Target, a YecA family protein from an Acidobacteriota bacterium: MAKRLKDFLSSKKKHLLKEFLDLAENKDSVFTLPALEGFLFGLAITPSQIMISEWMPVIFDGPLPYFENKKQAELLISNLFDSYNSYLSAFYNDKLSFPFDIENPTKEFLDELTDWSAGFLEALLLRPEIWHMGGKKMYEEYTEEINRIQTAFIVVYSFVDPETTKDFIIKALEEIEDEEDFYLSIYHSLPNAVETLKNYGLELAKNSSMDQYPPFL

Starting nanobody, numbered sequentially along the chain: EVQLVESGGGLVQAGGFLRLSCELRGSDFSTSNMAWFRQAPGKEREFVAGMSFLGLANEFVKGRFTISRDNAKSTVYLQMSSLKPEDTAIYFCARLSGLRALSIPSNYKYWGRGTQVTVSS

Structure prediction before any mutation:
Amino acid sequence: MAKRLKDFLSSKKKHLLKEFLDLAENKDSVFTLPALEGFLFGLAITPSQIMISEWMPVIFDGPLPYFENKKQAELLISNLFDSYNSYLSAFYNDKLSFPFDIENPTKEFLDELTDWSAGFLEALLLRPEIWHMGGKKMYEEYTEEINRIQTAFIVVYSFVDPETTKDFIIKALEEIEDEEDFYLSIYHSLPNAVETLKNYGLELAKNSSMDQYPPFL
Amino acid sequence: EVQLVESGGGLVQAGGFLRLSCELRGSDFSTSNMAWFRQAPGKEREFVAGMSFLGLANEFVKGRFTISRDNAKSTVYLQMSSLKPEDTAIYFCARLSGLRALSIPSNYKYWGRGTQVTVSS
């Protein structure tokens, strides 16, 4: 029941995505719908070609589910591609933005934000060097811009694993005085962190050929 | 094939120290999150320490156990100090790709065989 400032998918698209996810054999590890939405958002902002064979297995933590028949398979798979294209279209038209209203949170909403953040990060980690994360080139002396991207990434990561990120965030967001302030700070920082990463992806795309953008499916 | 090779366990007197090592083979260490879990007889597997591939650490036994990594050797270490008899357990290395909570055992698909640590009083 998360409040939305913007929704990039119709109710029909979401319903069919839920049906697709519900076919998964790995019920404990398949994406939830919020995680899938975050994942599609993260794919859309990544200015690199990411093949379907790379990202499809991530959703199910394994192989595609069994379908009852060919018509079901075509419907659910094409709906996934259409949903991806909706996010990508919003990104190309500079209409993609952090979708949630974070005022007056419930426990259920915080769980949805956590799932969304996890899915979002899974997408970014398909190309960790774009986000200055992972790989053999990590942690050279950094510019202020790179530090801002890394901090934004770690703010989102804090929704998945706050205990691992806490010391980094407390140093990076200097205003934090105690543990309660830490959780409030990452919560209020999440929209700007996502926007920072999205805007960075857009700048990278503008600085390279448009034919290097992921194609519509 | 992903393999985790632990070493460094053994018998030590209370107050002593050990360093456990875990080498990752068959996968890219630079994108791997590494963790140590332990299991005492009759108990469930317990998180000890983890380190994300970003170099961020989560240490459950604060002040006594420290996790570190050496990317050149594809190895993660657990430095154990001020050991107590209640630290007696089999210590397991585990590997996770992606950014999931390091402390949750069900997030890990790859586990070492474990190494025994026994702390005598």

All structures and binding effects were computed, not measured.

## Trial 1

The binder swaps were Ser52 to Arg, Leu56 to Tyr and Leu102 to Met. Ser52 had grazed the target, Leu56 had packed against target Ile154, Thr164, Thr165 and Phe168, and Leu102 had contacted target Asp161 and Thr164. With these swaps, predicted binding came out far weaker, and the start remained the working design. No reliable pose emerged, so contacts could not explain the loss.

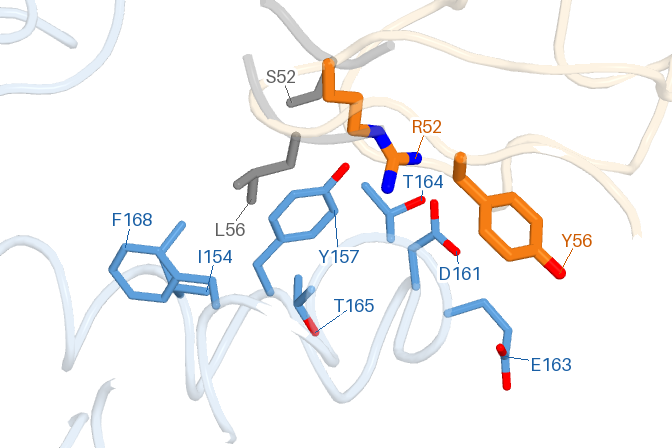
Leu56 to Tyr and Ser52 to Arg, overlaid on the earlier pose near target Tyr157 and Phe168, with old side chains gray, new ones orange and target residues blue. The close-ups each come from a single predicted structure, whose polar contacts are dashed; the description keeps to bonds found in a majority of the models.

## Trial 2

The swaps were Gly55 to Thr, Gly98 to Arg and Ala101 to Pro. Gly55 had lacked steady contacts, Gly98 had brushed target Glu122, and Ala101 had brushed target Val160 and Asp161. Where these swaps were made, predicted affinity climbed, and all were kept.

In a shifted pose, Arg98 formed a salt bridge with target Glu122, packed against target Phe31 and hydrogen-bonded to the target backbone at Ser29, Val58 and Ile59. Thr55 met target Gly135. Arginine's long, positive side chain plausibly suited this polar site, although its contribution was not isolated.

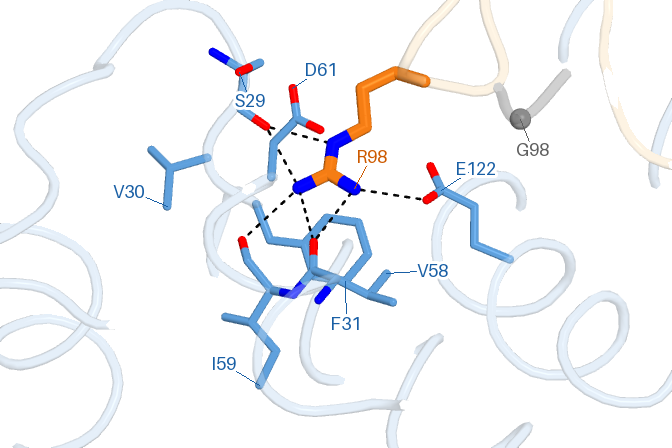
Gly98 to Arg near target Ser29, Phe31 and Glu122, with the old binder overlaid on the new pose.

## Trial 3

Ser30 to Leu, Ser97 to Asp and Pro101 to Ala came next. Ser30 had contacted target Gly134 and Gly135, Ser97 had hydrogen-bonded to target Asp61, and Pro101 had made only glancing contact. The computed verdict was a loss. Leu30 found no steady partner, and Asp97 sat near target Asp61, suggesting charge repulsion.

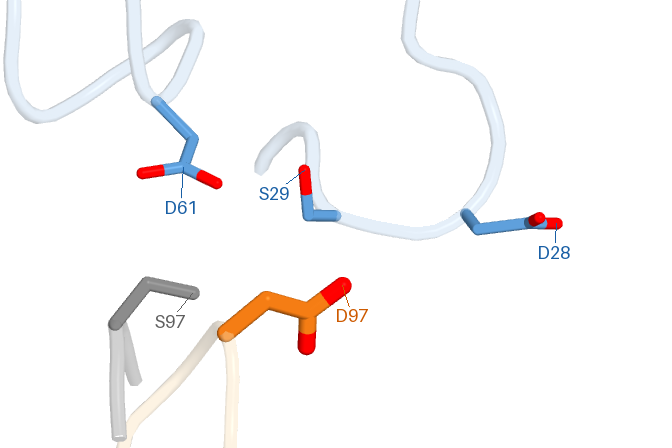
Ser97 to Asp near target Asp28, Ser29 and Asp61.

## Trial 4

The swaps were Phe53 to Leu, Asn58 to Gln and Ser97 to His. Phe53 had contacted target Leu125, Gly135, Phe153 and Tyr157, Asn58 had grazed target Glu163 and Thr164, and Ser97 had bonded to target Asp61. The resulting binder was predicted to grip about as firmly as the working design and was not adopted. Leu53 retained only target Leu125 and Tyr157, and His97 lost the hydrogen bond, but a new one from Gln58 to target Thr164 may have compensated.

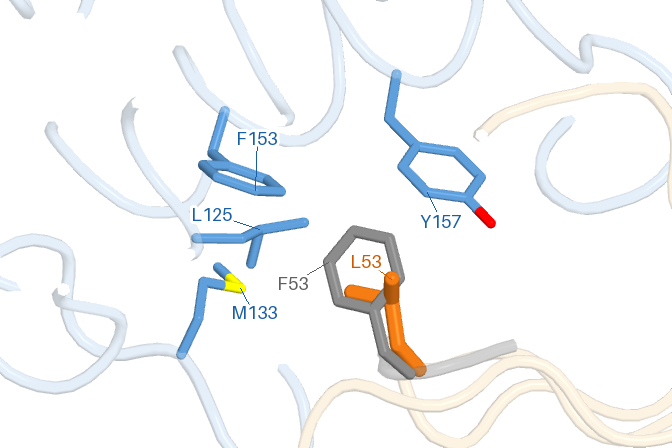
Phe53 to Leu near target Leu125, Phe153 and Tyr157.

## Trial 5

This trial combined Leu54 to Gln, Leu96 to Gln and Arg100 to Lys. Leu54 had rested against target Met133, Ile154 and Tyr157, Leu96 had lacked a steady partner, and Arg100 had bonded to the backbone of target Asp28. In silico, the swaps raised affinity, and they entered the working design.

Gln54 packed against target Met133, Met138 and Ile154 while hydrogen-bonding to the target backbone at Gly134 and Lys136. Its amide may have suited the loop bordering this hydrophobic patch, though the gain could have come from the other swaps.

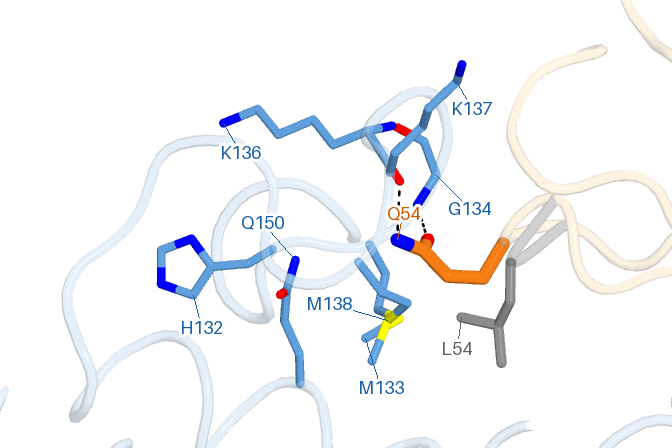
Leu54 to Gln near target Met133, Gly134 and Lys136.

## Trial 6

The swaps were Gln54 to Leu, Ala57 to Ser, Arg98 to Gly and Pro101 to Lys. Gln54 and Arg98 had bonded to the target backbone, Arg98 had also paired with target Glu122, and the others had touched only lightly. Bearing these swaps, the binder had about unchanged predicted strength and was set aside. The polar bonds disappeared, but Leu54 reached target Tyr157 and Lys101 met target Asp161, possibly offsetting the losses.

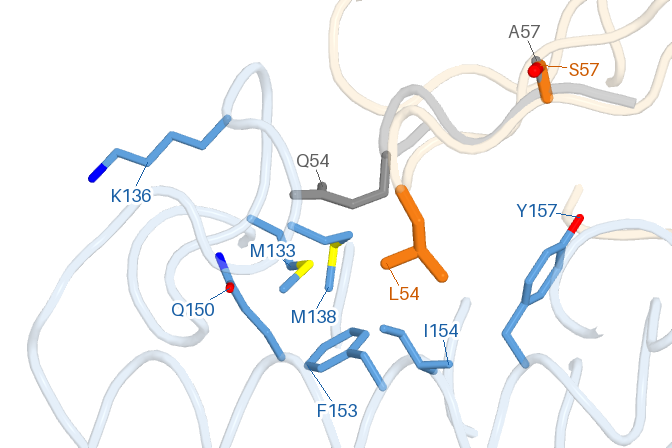
Gln54 to Leu and Ala57 to Ser, with target Met133, Ile154 and Tyr157.

## Trial 7

Thr55 to Trp accompanied Ser97 to Asn and Lys109 to Asn. Thr55 had no steady contact in the working design, while Ser97 and Lys109 both engaged target Asp61. With these swaps, modelled binding came out weaker. Trp55 packed broadly, including against target Met133 and Phe168, but Gln54 lost its bonds to the target backbone and Asn109 could not replace lysine's salt bridge. Those losses probably outweighed the added packing.

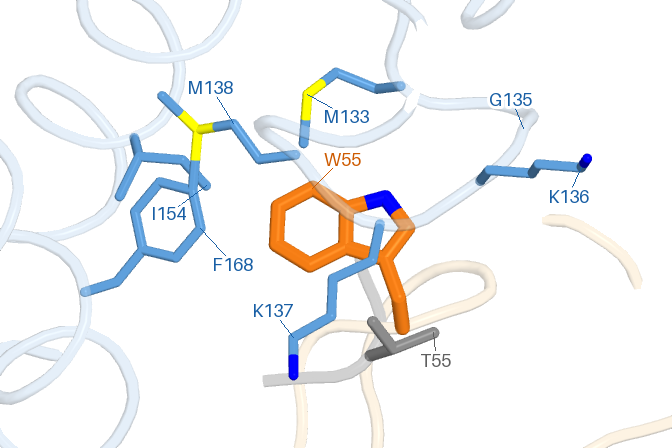
Thr55 to Trp near target Met133, Lys137 and Phe168.

## Trial 8

The swaps were Phe53 to Tyr, Leu56 to Val, Leu102 to Phe and Ser103 to Asp. Phe53 and Leu56 had covered hydrophobic target residues including Phe153 and Phe168, Leu102 had contacted target Asp161 and Thr164, and Ser103 had bonded to target Glu163. Here, predicted affinity fell sharply. The pose shifted, and none of the new residues made firm contact. An added hydroxyl in a nonpolar site, a shorter side chain at 56 and an acid near target Glu163 could each have contributed.

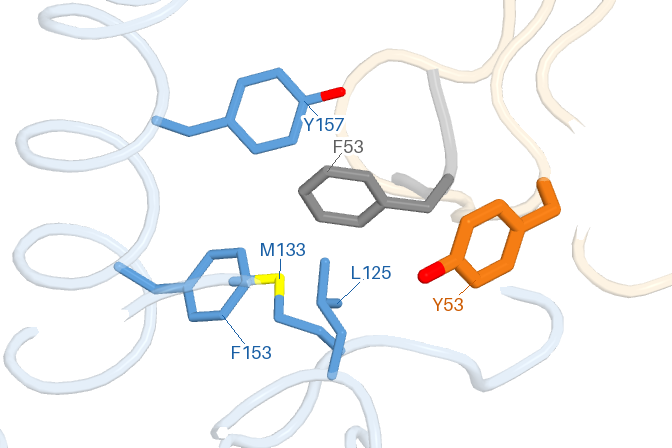
Phe53 to Tyr near target Leu125, Met133, Phe153 and Tyr157.

## Trial 9

This trial changed Ser97 to Arg, Pro101 to His and Leu102 to Gln. Ser97 had bonded to target Asp61, Pro101 had skimmed the surface, and Leu102 had packed against target Thr164. The computed verdict was a large loss. His101 reached target Glu163 and Gln102 bonded to target Thr164, but Arg97 hardly engaged target Asp61 despite its opposite charge. Contacts from the binder's CDR1 loop also vanished, suggesting a wider disturbance of fit.

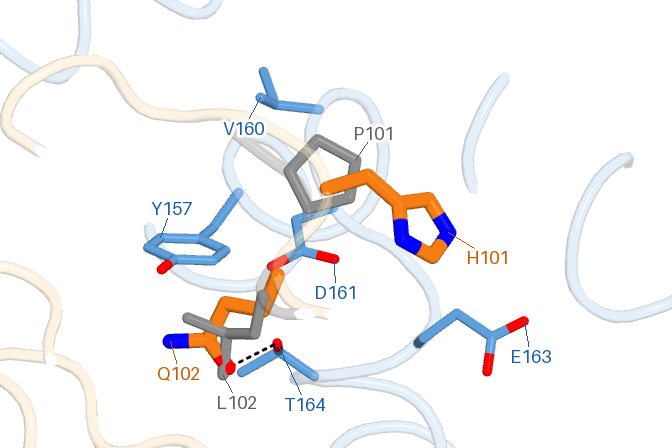
Leu102 to Gln and Pro101 to His near target Asp161, Glu163 and Thr164.

## Trial 10

The binder swaps were Phe29 to Ile, Ser30 to Arg, Thr31 to Ile and Gln54 to Leu. Phe29 had lacked steady contact, Ser30 had touched target Gly134, Thr31 had touched target Pro128, and Gln54 had bonded to the target backbone. They yielded a binder predicted to grip more firmly, which became the working design.

Arg30 formed a salt bridge with target Glu129, Ile31 covered target Leu125 and Pro128, and Leu54 nestled among target Met133, Met138, Phe153, Ile154 and Tyr157. Binder framework residues Arg69 and Asn71 gained bonds to the target backbone. Charge pairing and broader hydrophobic packing probably helped together.

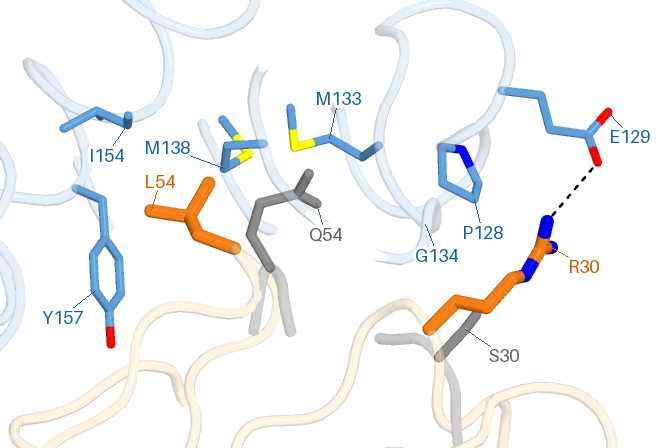
Gln54 to Leu and Ser30 to Arg near target Glu129, Met133 and Tyr157.

## Trial 11

The swaps were Leu54 to Val, Leu56 to Met and Leu102 to Tyr. Leu54 had occupied the hydrophobic patch, Leu56 had touched target Thr165 and Phe168, and Leu102's backbone had bonded to target Asp161. In silico, the swaps greatly lowered affinity. Val54 retained only target Ile154 and Tyr157, Met56 moved to target Gly135, and Tyr102 lost the backbone bond. Shape therefore seemed to matter alongside hydrophobicity.

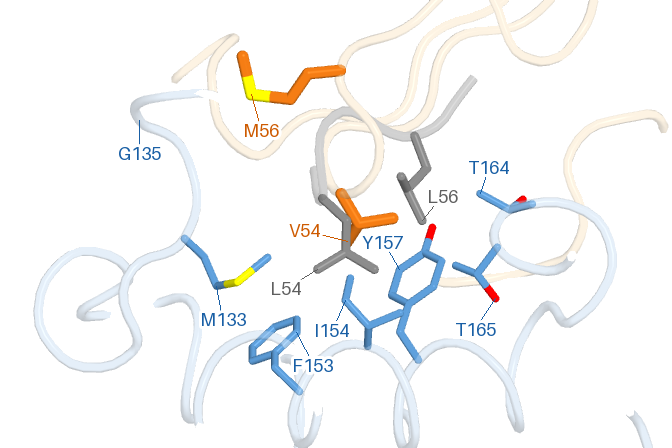
Leu54 to Val and Leu56 to Met near target Gly135, Ile154 and Tyr157.

## Trial 12

Arg30 to Asn accompanied Ser97 to Ile and Ser103 to Ala. The old residues had engaged target Glu129, Asp61 and Glu163, respectively. Bearing these swaps, the binder was predicted to bind much less strongly. Asn30 and Ala103 had no steady partners, and Ile97 merely leaned against target Asp61. Losing polar bonds to these carboxylates was the likely cause.

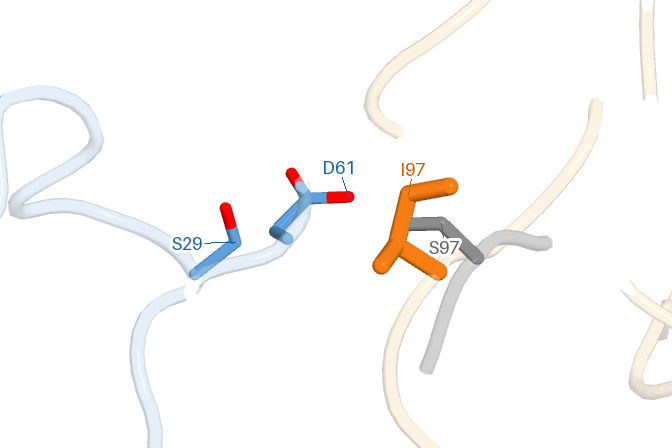
Ser97 to Ile near target Ser29 and Asp61.

## Trial 13

The swaps were Leu56 to Asp, Asn58 to Tyr, Leu102 to Tyr and Ser103 to Trp. The leucines had packed against target Thr164, Thr165 and Phe168, while Asn58 and Ser103 had bonded to target Glu163. With these swaps, predicted binding came out far weaker. Of the new residues, only Trp103 made firm contact, against target Glu163. A charge probably suited the site at 56 poorly, and the aromatics did not reproduce the hydrogen bonds.

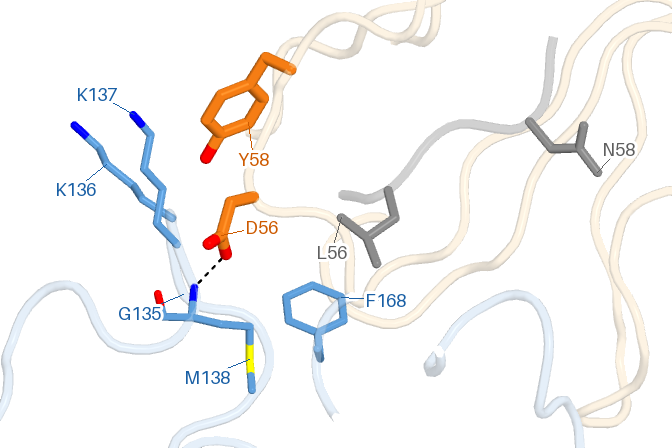
Leu56 to Asp and Asn58 to Tyr, with target Lys136, Lys137 and Phe168 and the old binder overlaid on the new pose.

## Trial 14

This trial combined Arg30 to Ile, Leu99 to Tyr and Ser103 to Gly. Arg30 had paired with target Glu129, Leu99 had touched target Leu121 and Glu122, and Ser103 had bonded to target Glu163. Where these swaps were made, modelled affinity dropped steeply. Ile30 met target Pro128 and Tyr99 met target Glu122 and Leu125, apparently too little to replace the lost salt bridge and hydrogen bond.

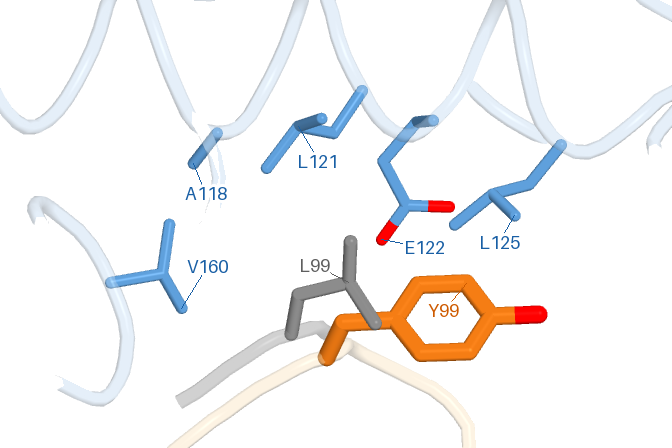
Leu99 to Tyr near target Leu121, Glu122 and Leu125.

## Trial 15

The swaps were Leu56 to Thr, Arg98 to Leu and Pro101 to Asp. Leu56 had touched target Thr165 and Phe168, Arg98 had engaged target Glu122 and nearby backbone, and Pro101 had grazed target Val160 and Asp161. The computed verdict was a large loss. The complex could not be modelled reliably, leaving the cause unresolved.

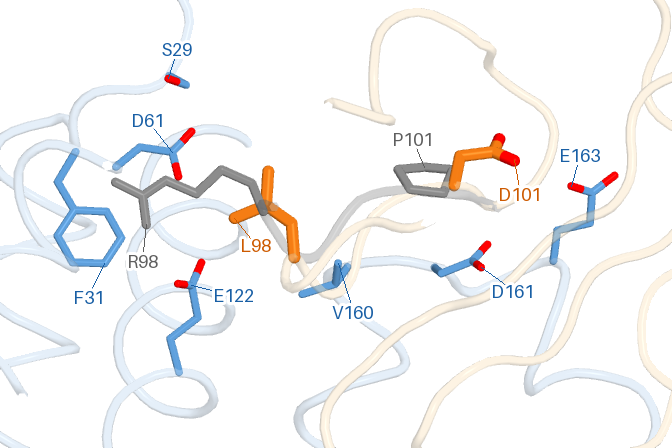
Arg98 to Leu and Pro101 to Asp, overlaid on the earlier pose near target Glu122 and Asp161.

## Trial 16

The swaps were Ser52 to Tyr, Asn58 to Arg and Leu99 to Ile. Ser52 had touched target Tyr157, Asn58 had bonded to target Glu163, and Leu99 had touched target Leu121 and Glu122. They yielded a binder predicted to grip far less firmly. The new residues kept those neighbors, but the hydrogen bond at 58 was lost, as were framework bonds to target Gly135. Added bulk may have disturbed how the binder sat.

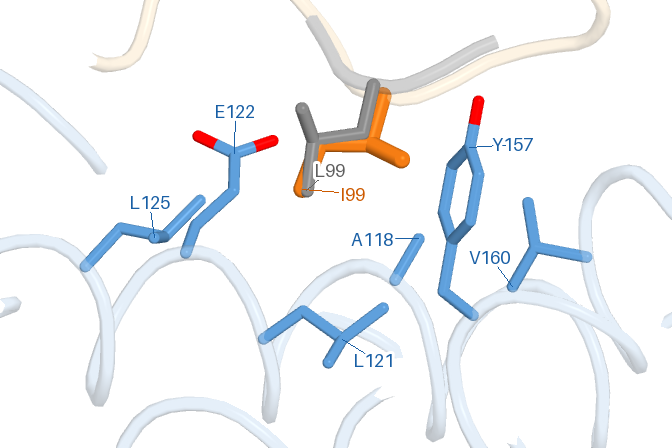
Leu99 to Ile near target Leu121, Glu122 and Tyr157.

## Final design

The best design came from trial 10, built on trials 2 and 5, and was predicted to bind far better than the start. It carried Ile29, Arg30, Ile31, Thr55, Gln96, Arg98, Lys100 and Pro101, with Leu54 restored.

Final sequence: EVQLVESGGGLVQAGGFLRLSCELRGSDIRISNMAWFRQAPGKEREFVAGMSFLTLANEFVKGRFTISRDNAKSTVYLQMSSLKPEDTAIYFCARQSRLKPLSIPSNYKYWGRGTQVTVSS

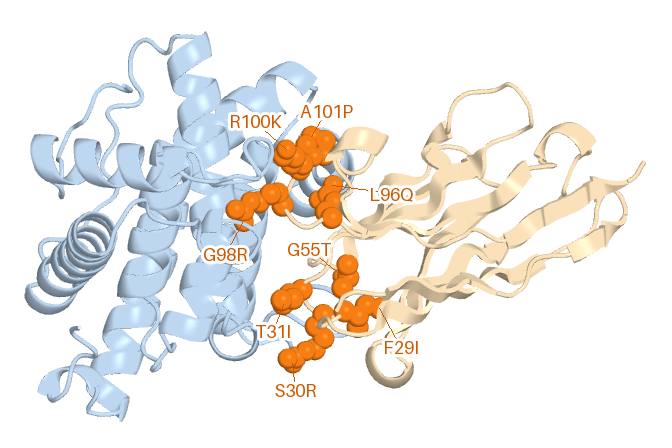
The final complex, with the target pale blue, the binder pale orange and side chains differing from the start as orange spheres.

The predictions favored a hydrophobic center, with binder Phe53, Leu54 and Leu56 covering target Met133, Phe153, Tyr157 and Phe168, supported by binder Ile31, Leu99 and Leu102. Position 54 also accepted Gln. Around this center they favored positive or hydrogen-bonding partners for the target's acids: Arg30 for Glu129, Ser97 and Lys109 for Asp61, and Asn58 and Ser103 for Glu163. Arg98 suited target Glu122, although one variant lost it at no net predicted cost.

The predictions disfavored placing acids beside target acids, enlarging Ser52, and replacing Leu56, Leu99, Leu102 or Ser103. Because swaps always came in groups, each of these preferences remained an inference.